Designing an antibody Fv against a y4mF family transcriptional regulator

The target is a y4mF family transcriptional regulator from Bacillaceae, possibly one domain of it: MNNDGRKHELVNQAIEDFGGLLQDYRRKYFLTLEDMASLVGCSASYIHRIEHGKRNPEIDFRIKVLTMGMNWSTERVYLFLEEVIYREQKRKAE

The starting Fv, with each chain numbered sequentially, is: VH: QVQLQQPGAELVKPGASVKMSCKASGYTFTDYWMTWVKQRPGQGLEWIGDILPGINIINYNEKFKSKATLTVDTSSSTAYMQLRSLTSEDSAVYYCARPGITDSYYGSLREYWGQGTSVTVSS VL: DIVLTQSPVSLAVSLGQRATISCRASESLNPPGISLVYWYQQKPGQAPKLLIYRASNLLSGIPARFSGSGSRTDFTLTIHPVEADDVATYYCQQFSNDIRTFGGGTKLEIK

In silico complex, binder last:
């Protein structure tokens, strides 16, 4: 177990490379951009821009994608939020 | 063209280990999950696990957690599966597969499979 | 663990007729809005070939005589009309909680 003890590779990716996480999921489950957009409630163009690094969505929209588009459990979302908060507190202490 | 190259056959002794390869070409290796599937002679398909190269996220079928180890070498675009403590139950064809859509807005959905590695465990 | 039960284990169908293959899940398979169920064809000595994705969507290049339907726990692959090239074993497959499982397979033969 590493020093942080609560880090999860998918959670780290959701913070560091959200576009990549989303694209990897779509590809694995055979979801088109329009399929994901329909699940999340946004445009296919917006999903495309996120995946290609043209948009950096805020945490609230990321939670919407993770839960509605990628079917993340409440527990995994809590781990994501914990890590977001931890990194923000660490940034302020510097 | 997307290709997944697997060795055709492996002959191994009970109790030993085998590490088989799945060499990918024709696409960006770290952009796609790689899936491993077992099929015993005359039997159905069993999912072993999948791995996302680069960050090495791995999902295992619980049945195979103590049997199989999935790894990748991104410099050679090769996925590996190691099976340990081999028994006759491990004699099977093992496939690697890459799911997914190509890089278009509306995308053509395609799934690519290796031709399989036939593992024979015999004394 | 989700178990997929396919029925029948085998069937023989006359050319031009309808083949119906059932896949039943031990638990509901729907994440909100989609069914992550897939149908594969496998001929002897070959790797599996994907036919249908997300329960009812025909993969590009697959003949329109293949179709999929179903939701929650009950899914069906239909082949109509059956042709000689359809002799194969058919598998359903699902994703749930990052876990992939396959049904036991259904062998289709021509009468």
């Amino acid at each position: 177990m590493n020093n942080d003890g609560r880090k999860h590779e998918l959670v780290n990716q959701a913070i560091e490379d959200f576009g990549g996480l989303l694209q990897d999921y779509r590809r694995k489950y055979f979801l088109t951009l329009e399929d994901m957009a329909s699940l999340v409630g946004c445009s296919a163009s917006y999903i495309h821009r996120i995946e290609h690094g043209k948009r950096n969505p805020e945490i609230d929209f990321r939670i919407k994608v993770l839960t509605m588009g990628m079917n993340w459990s409440t527990e995994r979302v809590y781990l994501f939020l914990e890590e977001v908060i931890y990194r923000e507190q660490k940034r302020k202490a510097e | 063209q997307v290709q997944l190259q697997q060795p055709g056959a492996e002959l191994v002794k009970p109790g030993a280990s085998v590490k088989m390869s799945c060499k990918a070409s024709g696409y960006t290796f770290t952009d796609y999950w790689m899936t491993w599937v077992k099929q015993r002679p005359g039997q159905g398909l069993e999912w072993i696990g999948d791995i996302l190269p680069g960050i090495n996220i791995i999902n295992y079928n619980e049945k195979f957690k103590s049997k199989a180890t999935l790894t990748v070498d991104t410099s050679s675009s090769t996925a590996y599966m190691q099976l340990r403590s081999l028994t006759s139950e491990d004699s099977a064809v093992y496939y690697c597969a890459r799911p997914g859509i190509t890089d278009s807005y509306y995308g053509s959905l395609r799934e690519y499979w290796g031709q399989g590695t036939s593992v024979t465990v015999s004394s | 663990d989700i178990v997929l039960t396919q029925s029948p284990v085998s069937l023989a169908v006359s050319l031009g007729q309808r083949a119906t293959i059932s896949c039943r899940a031990s638990e509901s398979l729907n994440p909100p809005g989609i069914s992550l169920v897939y149908w594969y064809q496998q001929k002897p000595g070959q790797a599996p070939k994907l036919l249908i994705y997300r329960a009812s969507n025909l993969l590009s290049g697959i003949p329109a005589r293949f179709s999929g339907s179903g939701s929650r726990t009950d899914f069906t692959l239909t082949i109509h009309p059956v042709e000689a090239d359809d002799v194969a074993t058919y598998y359903c497959q699902q994703f749930s909680n990052d876990i992939r499982t396959f049904g036991g397979g259904t062998k289709l033969e021509i009468k």

Every structure and outcome here comes from computer prediction, and none from a laboratory measurement.

Q: What happens when heavy Y32G and heavy E111L are made together?

A: Predicted binding is about the same, so the starting design remains the baseline. In CDR-H1, heavy Y32 rests against target R27, whereas glycine only grazes target D24. Heavy position 111 in CDR-H3 meets target F30 with either side chain. Nearby changes may cancel out: for example, heavy D31 loses its salt bridge to target R27, while light D98 gains one to target K28.

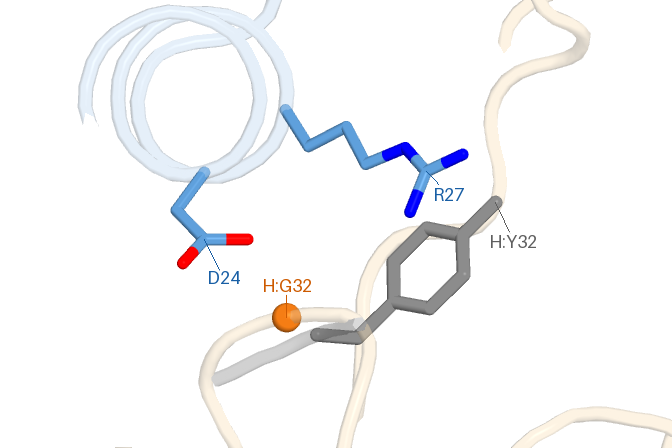
Heavy Y32G is shown with target D24 and R27, with the old side chain gray, the new one orange and target residues blue. Dashes in these pictures mark polar contacts in a single prediction; the description keeps to bonds found in a majority of the models.

Q: How do light P32Q and light L36A, both in CDR-L1, fare?

A: They weaken predicted binding and are dropped. In the baseline, light P32 brushes target L39 and light L36 lies against target Y29. The variant cannot be placed reliably. Alanine may leave Y29 poorly covered, or the loop may miss proline's stiffness.

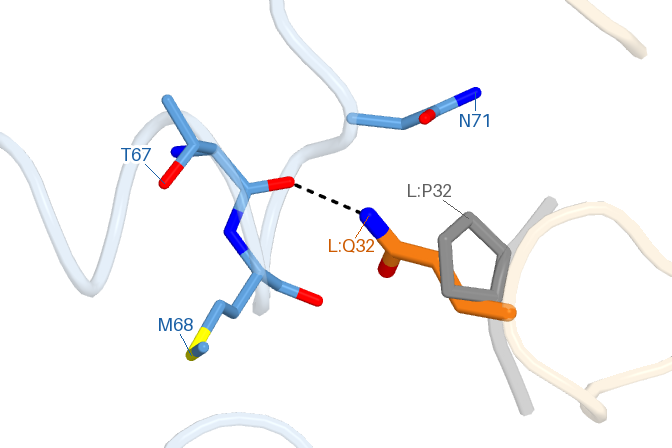
Light P32Q appears near target T67, M68 and N71.

Q: What about light I34T in CDR-L1 with light R54K in CDR-L2?

A: Predicted binding is weaker, and the baseline stands. Threonine only skims target L39, which isoleucine covers. Lysine keeps the salt bridge to target D35 but loses arginine's hydrogen bond to the backbone of target F30. Either loss could matter, and keeping a charge need not keep every interaction.

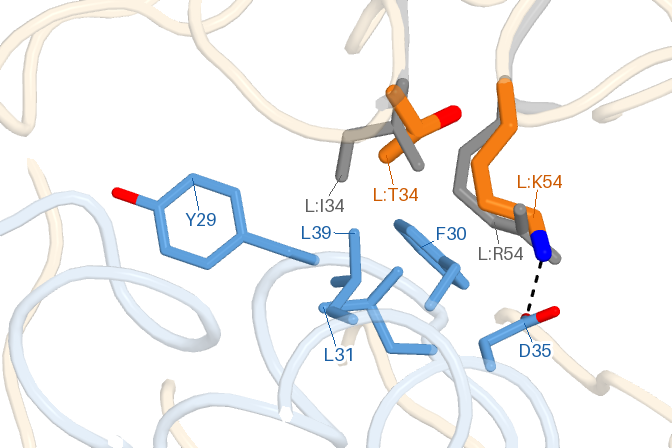
Light R54K and I34T are drawn with target F30, L31, D35 and L39.

Q: What does light D98A do on its own?

A: Predicted binding becomes much weaker, so aspartate stays. This CDR-L3 residue forms a salt bridge with target R76, which alanine cannot make, and the variant has no dependable pose. The negative charge probably helps anchor the loop.

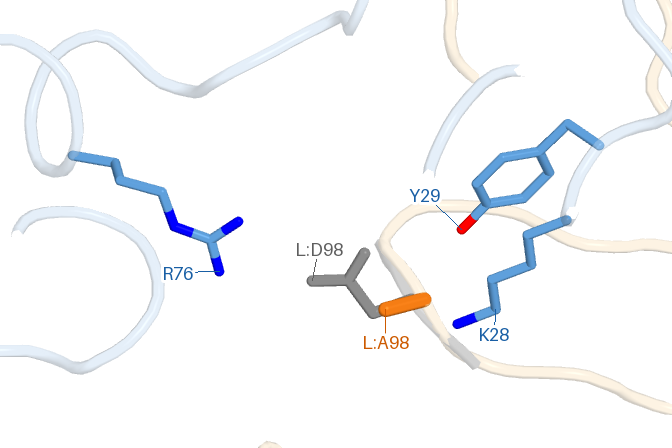
Light D98A is laid onto the baseline pose beside target K28, Y29 and R76.

Q: And heavy P99I, in CDR-H3?

A: Weaker predicted binding rules it out. Proline sits against target F30, and with isoleucine the placement is uncertain. Both are nonpolar, so proline's compact ring or its hold on the backbone may be what counts.

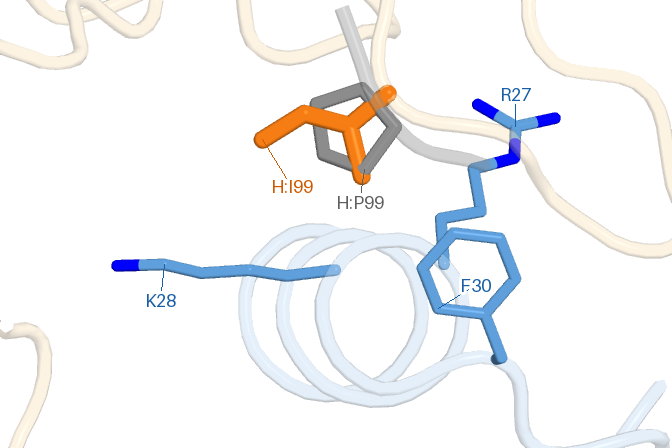
Heavy P99I is shown with target R27, K28 and F30.

Q: Further along that loop, what comes of heavy G100P with heavy I101V?

A: The pair is predicted to bind more weakly and is set aside. Proline sits more closely against target F30, but valine loses isoleucine's glancing contacts with target R26, R27 and T32. New hydrogen bonds appear elsewhere, yet the salt bridges from heavy D31 to target R27 and heavy D50 to target K28 disappear. A reshaped loop may cost more than it gains.

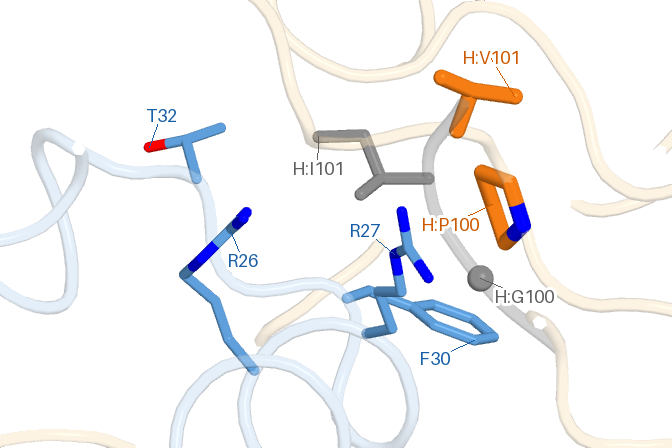
Heavy I101V and G100P appear with target R26, R27, F30 and T32.

Q: What is the effect of heavy Y32Q with heavy I101E?

A: Predicted binding weakens, and neither is kept. Glutamate might seem suited to nearby target R26 and R27, but the same step removes the tyrosine ring lying against R27. Without a trustworthy pose, the contacts cannot explain the result.

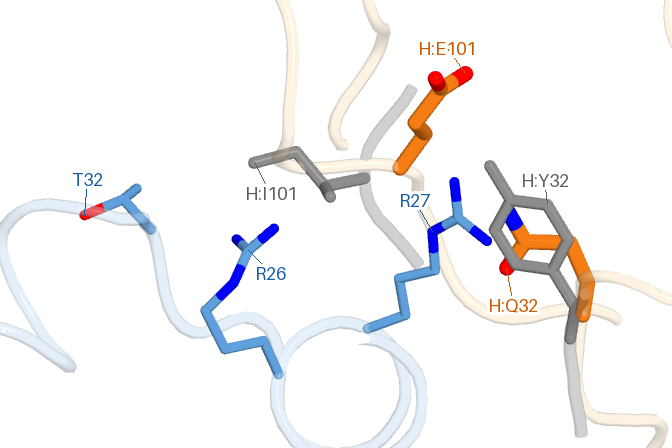
Heavy I101E and Y32Q are drawn near target R26, R27 and T32.

Q: What if heavy Y32N is the only substitution?

A: Predicted binding is weaker, so tyrosine remains. No clear pose emerges. Short, polar asparagine may be a poor substitute for a ring against target R27, although the earlier glycine variant shows that the ring is not always required.

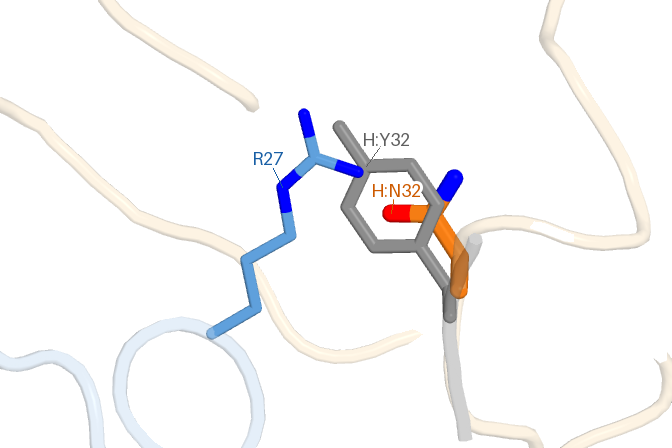
Heavy Y32N is shown beside target R27.

Q: How does heavy Y32L do alongside heavy E111Y?

A: This step gives weaker predicted binding, leaving the baseline unchanged. The original residues touch target R27 and F30 respectively, and their replacements cannot be located with confidence. Why the first step's pair is tolerated at these positions and this one is not remains unexplained.

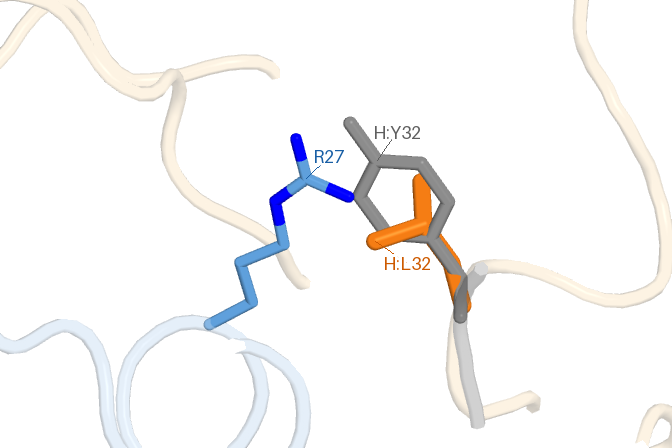
Heavy Y32L appears next to target R27.

Q: What follows from light Y38R in CDR-L1?

A: Far weaker predicted binding follows, and the substitution is discarded. Tyrosine both hydrogen bonds to the backbone of target Y29 and leans on target F30. The variant has no reliable pose. Flexible arginine probably cannot do both jobs, and it brings positive charge toward target K28.

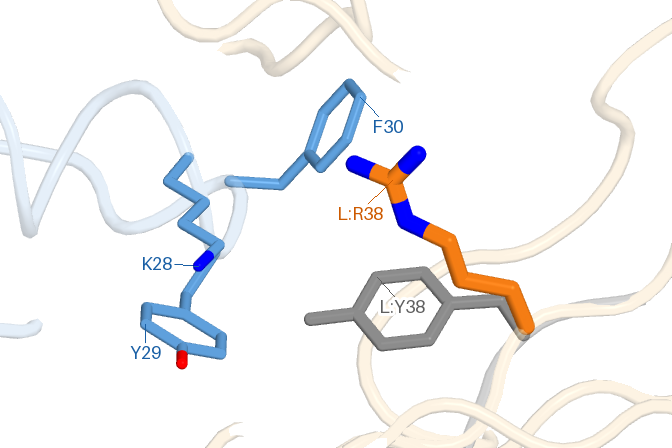
Light Y38R is laid onto the baseline pose with target K28, Y29 and F30.

Q: What do light L36Y and light F95L do together?

A: Predicted binding is much stronger, and this becomes the baseline. Light Y36 keeps leucine's contact with target Y29 and also reaches target L31. In CDR-L3, light L95 touches target K28 as well as Y29. Light D98 adds a salt bridge to K28 and a backbone hydrogen bond to Y29. Moving aromatic bulk between the loops may improve the fit around Y29, though neither substitution can be credited alone.

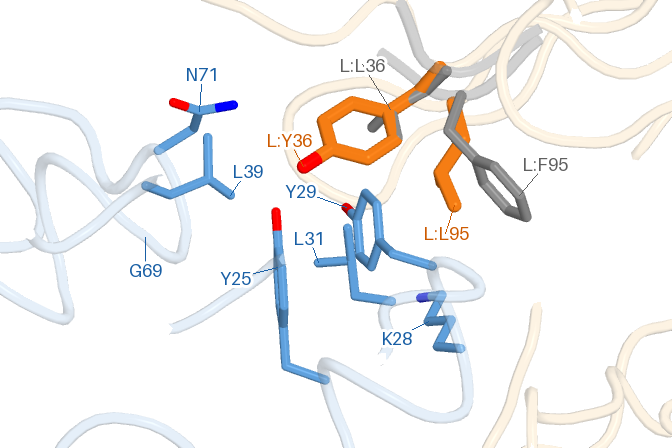
Light L36Y and F95L are shown among target residues including K28, Y29 and L31.

Q: From there, what about heavy D50F in CDR-H2 with light R54S?

A: Binding is predicted to be weaker, so both are dropped. Phenylalanine touches target K28 but cannot replace aspartate's salt bridge. Serine gives up arginine's salt bridge to target D35 and its hydrogen bond to the target F30 backbone. New hydrogen bonds elsewhere apparently do not compensate.

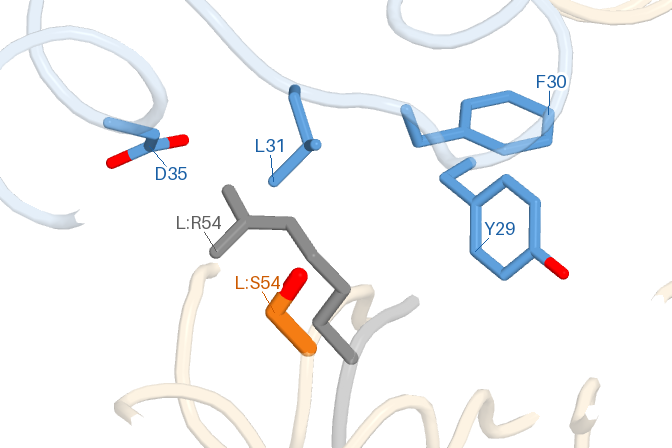
Light R54S is drawn with target Y29, F30, L31 and D35.

Q: How do heavy L52F in CDR-H2 and light Y36T compare with the baseline?

A: They yield weaker predicted binding and are not adopted. Heavy position 52 contacts target D24 either way, while light T36 keeps target Y29 but no longer reaches target L31. This fits a preference for a large side chain at light position 36, though no step isolates it.

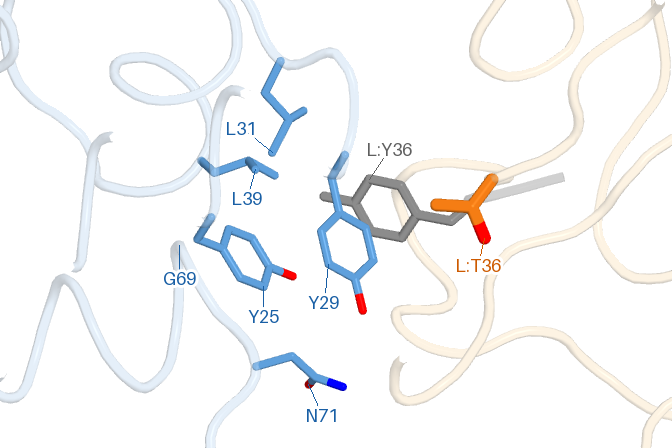
Light Y36T appears with target residues including Y25, Y29 and L31.

Q: What does heavy W33Y, in CDR-H1, change?

A: It strengthens predicted binding and joins the baseline. Both rings lie against target K28, so the contact differences arise elsewhere. Heavy D31 settles against target R27, heavy I58 meets target R6, and light D98 gains a backbone hydrogen bond to K28, while heavy I57 leaves target E9. The smaller ring may let neighboring loops seat better.

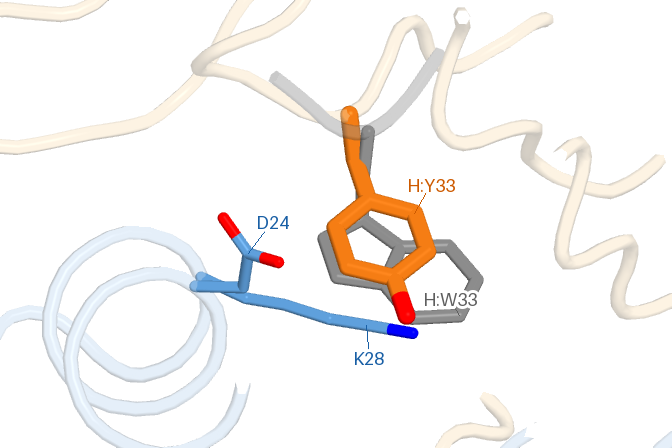
Heavy W33Y is shown with target D24 and K28.

Q: What results from heavy N59G in CDR-H2 with heavy L109P in CDR-H3?

A: Predicted binding is stronger, and both are carried forward. Their own contacts change little: glycine still skims target R6, though no longer K28, and proline takes leucine's place against target F30. Elsewhere, R6 gains a salt bridge with heavy D50 and trades heavy I58 for heavy I57, while heavy Y105 reaches target A44. Backbone hydrogen bonds linking light D98 and R100 to target K28 are lost. Altered loop shape may explain the net gain, but the substitutions' shares are unknown.

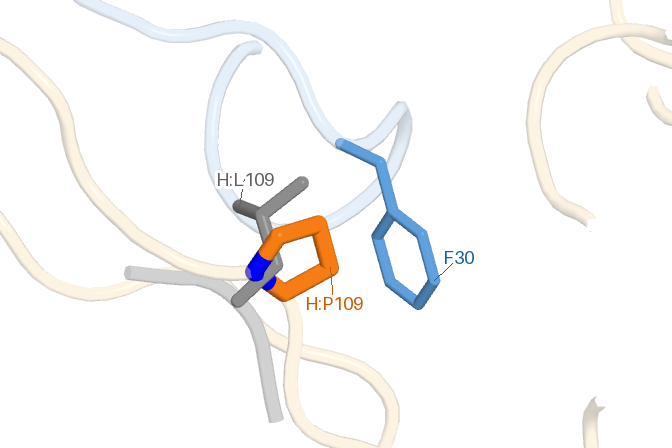
Heavy L109P is drawn beside target F30.

Q: What happens with heavy I57A in CDR-H2 and light S96K in CDR-L3?

A: Predicted binding is essentially unchanged, and the baseline stays. Alanine still touches target R6 and exchanges target L10 for E9. Lysine finds no steady partner, where serine only brushes target Y29. Both positions may be tolerant, or their effects may offset each other.

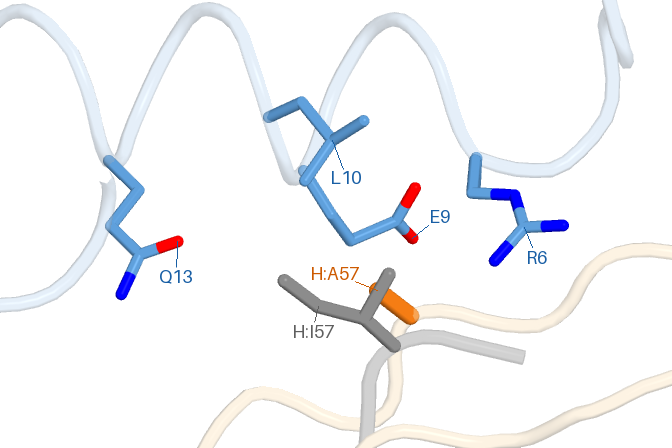
Heavy I57A appears with target R6, E9, L10 and Q13.

The best design carries heavy W33Y, N59G and L109P with light L36Y and F95L, and its predicted binding is much stronger than the starting design's: VH: QVQLQQPGAELVKPGASVKMSCKASGYTFTDYYMTWVKQRPGQGLEWIGDILPGINIIGYNEKFKSKATLTVDTSSSTAYMQLRSLTSEDSAVYYCARPGITDSYYGSPREYWGQGTSVTVSS VL: DIVLTQSPVSLAVSLGQRATISCRASESLNPPGISYVYWYQQKPGQAPKLLIYRASNLLSGIPARFSGSGSRTDFTLTIHPVEADDVATYYCQQLSNDIRTFGGGTKLEIK

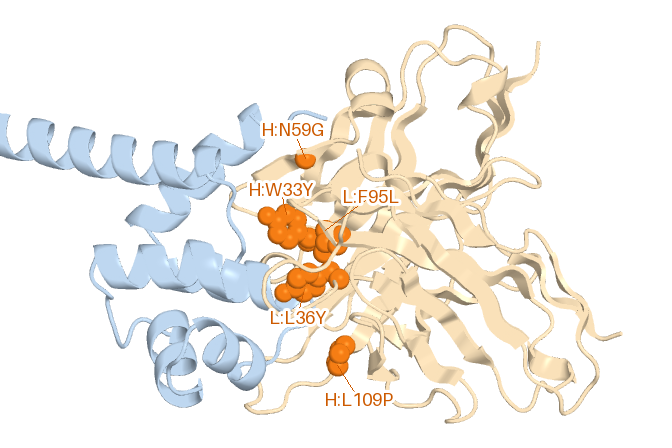
The final complex has the target in pale blue, the binder in pale orange and the side chains that differ from the start as orange spheres.

The predictions favor a binder that surrounds target R27 through L31 with rings and nonpolar side chains. Heavy Y32 and Y33 lie against target R27 and K28, light Y36 and L95 flank target Y29, and heavy P99 and P109 meet target F30. Light Y38 supplies both a ring against F30 and a hydrogen bond to the target backbone. Around this core, the predictions favor complementary charges: heavy D31 for target R27, heavy D50 for target R6 and K28, light D98 for target K28 and R76, and light R54 for target D35.

They argue most strongly against alanine at light 98 and arginine at light 38, and also against isoleucine at heavy 99 and asparagine at heavy 32. Paired substitutions suggest, less firmly, avoiding a small side chain at light 36 or any replacement of light R54. More bulk is not a general answer, since tyrosine is favored over tryptophan at heavy 33.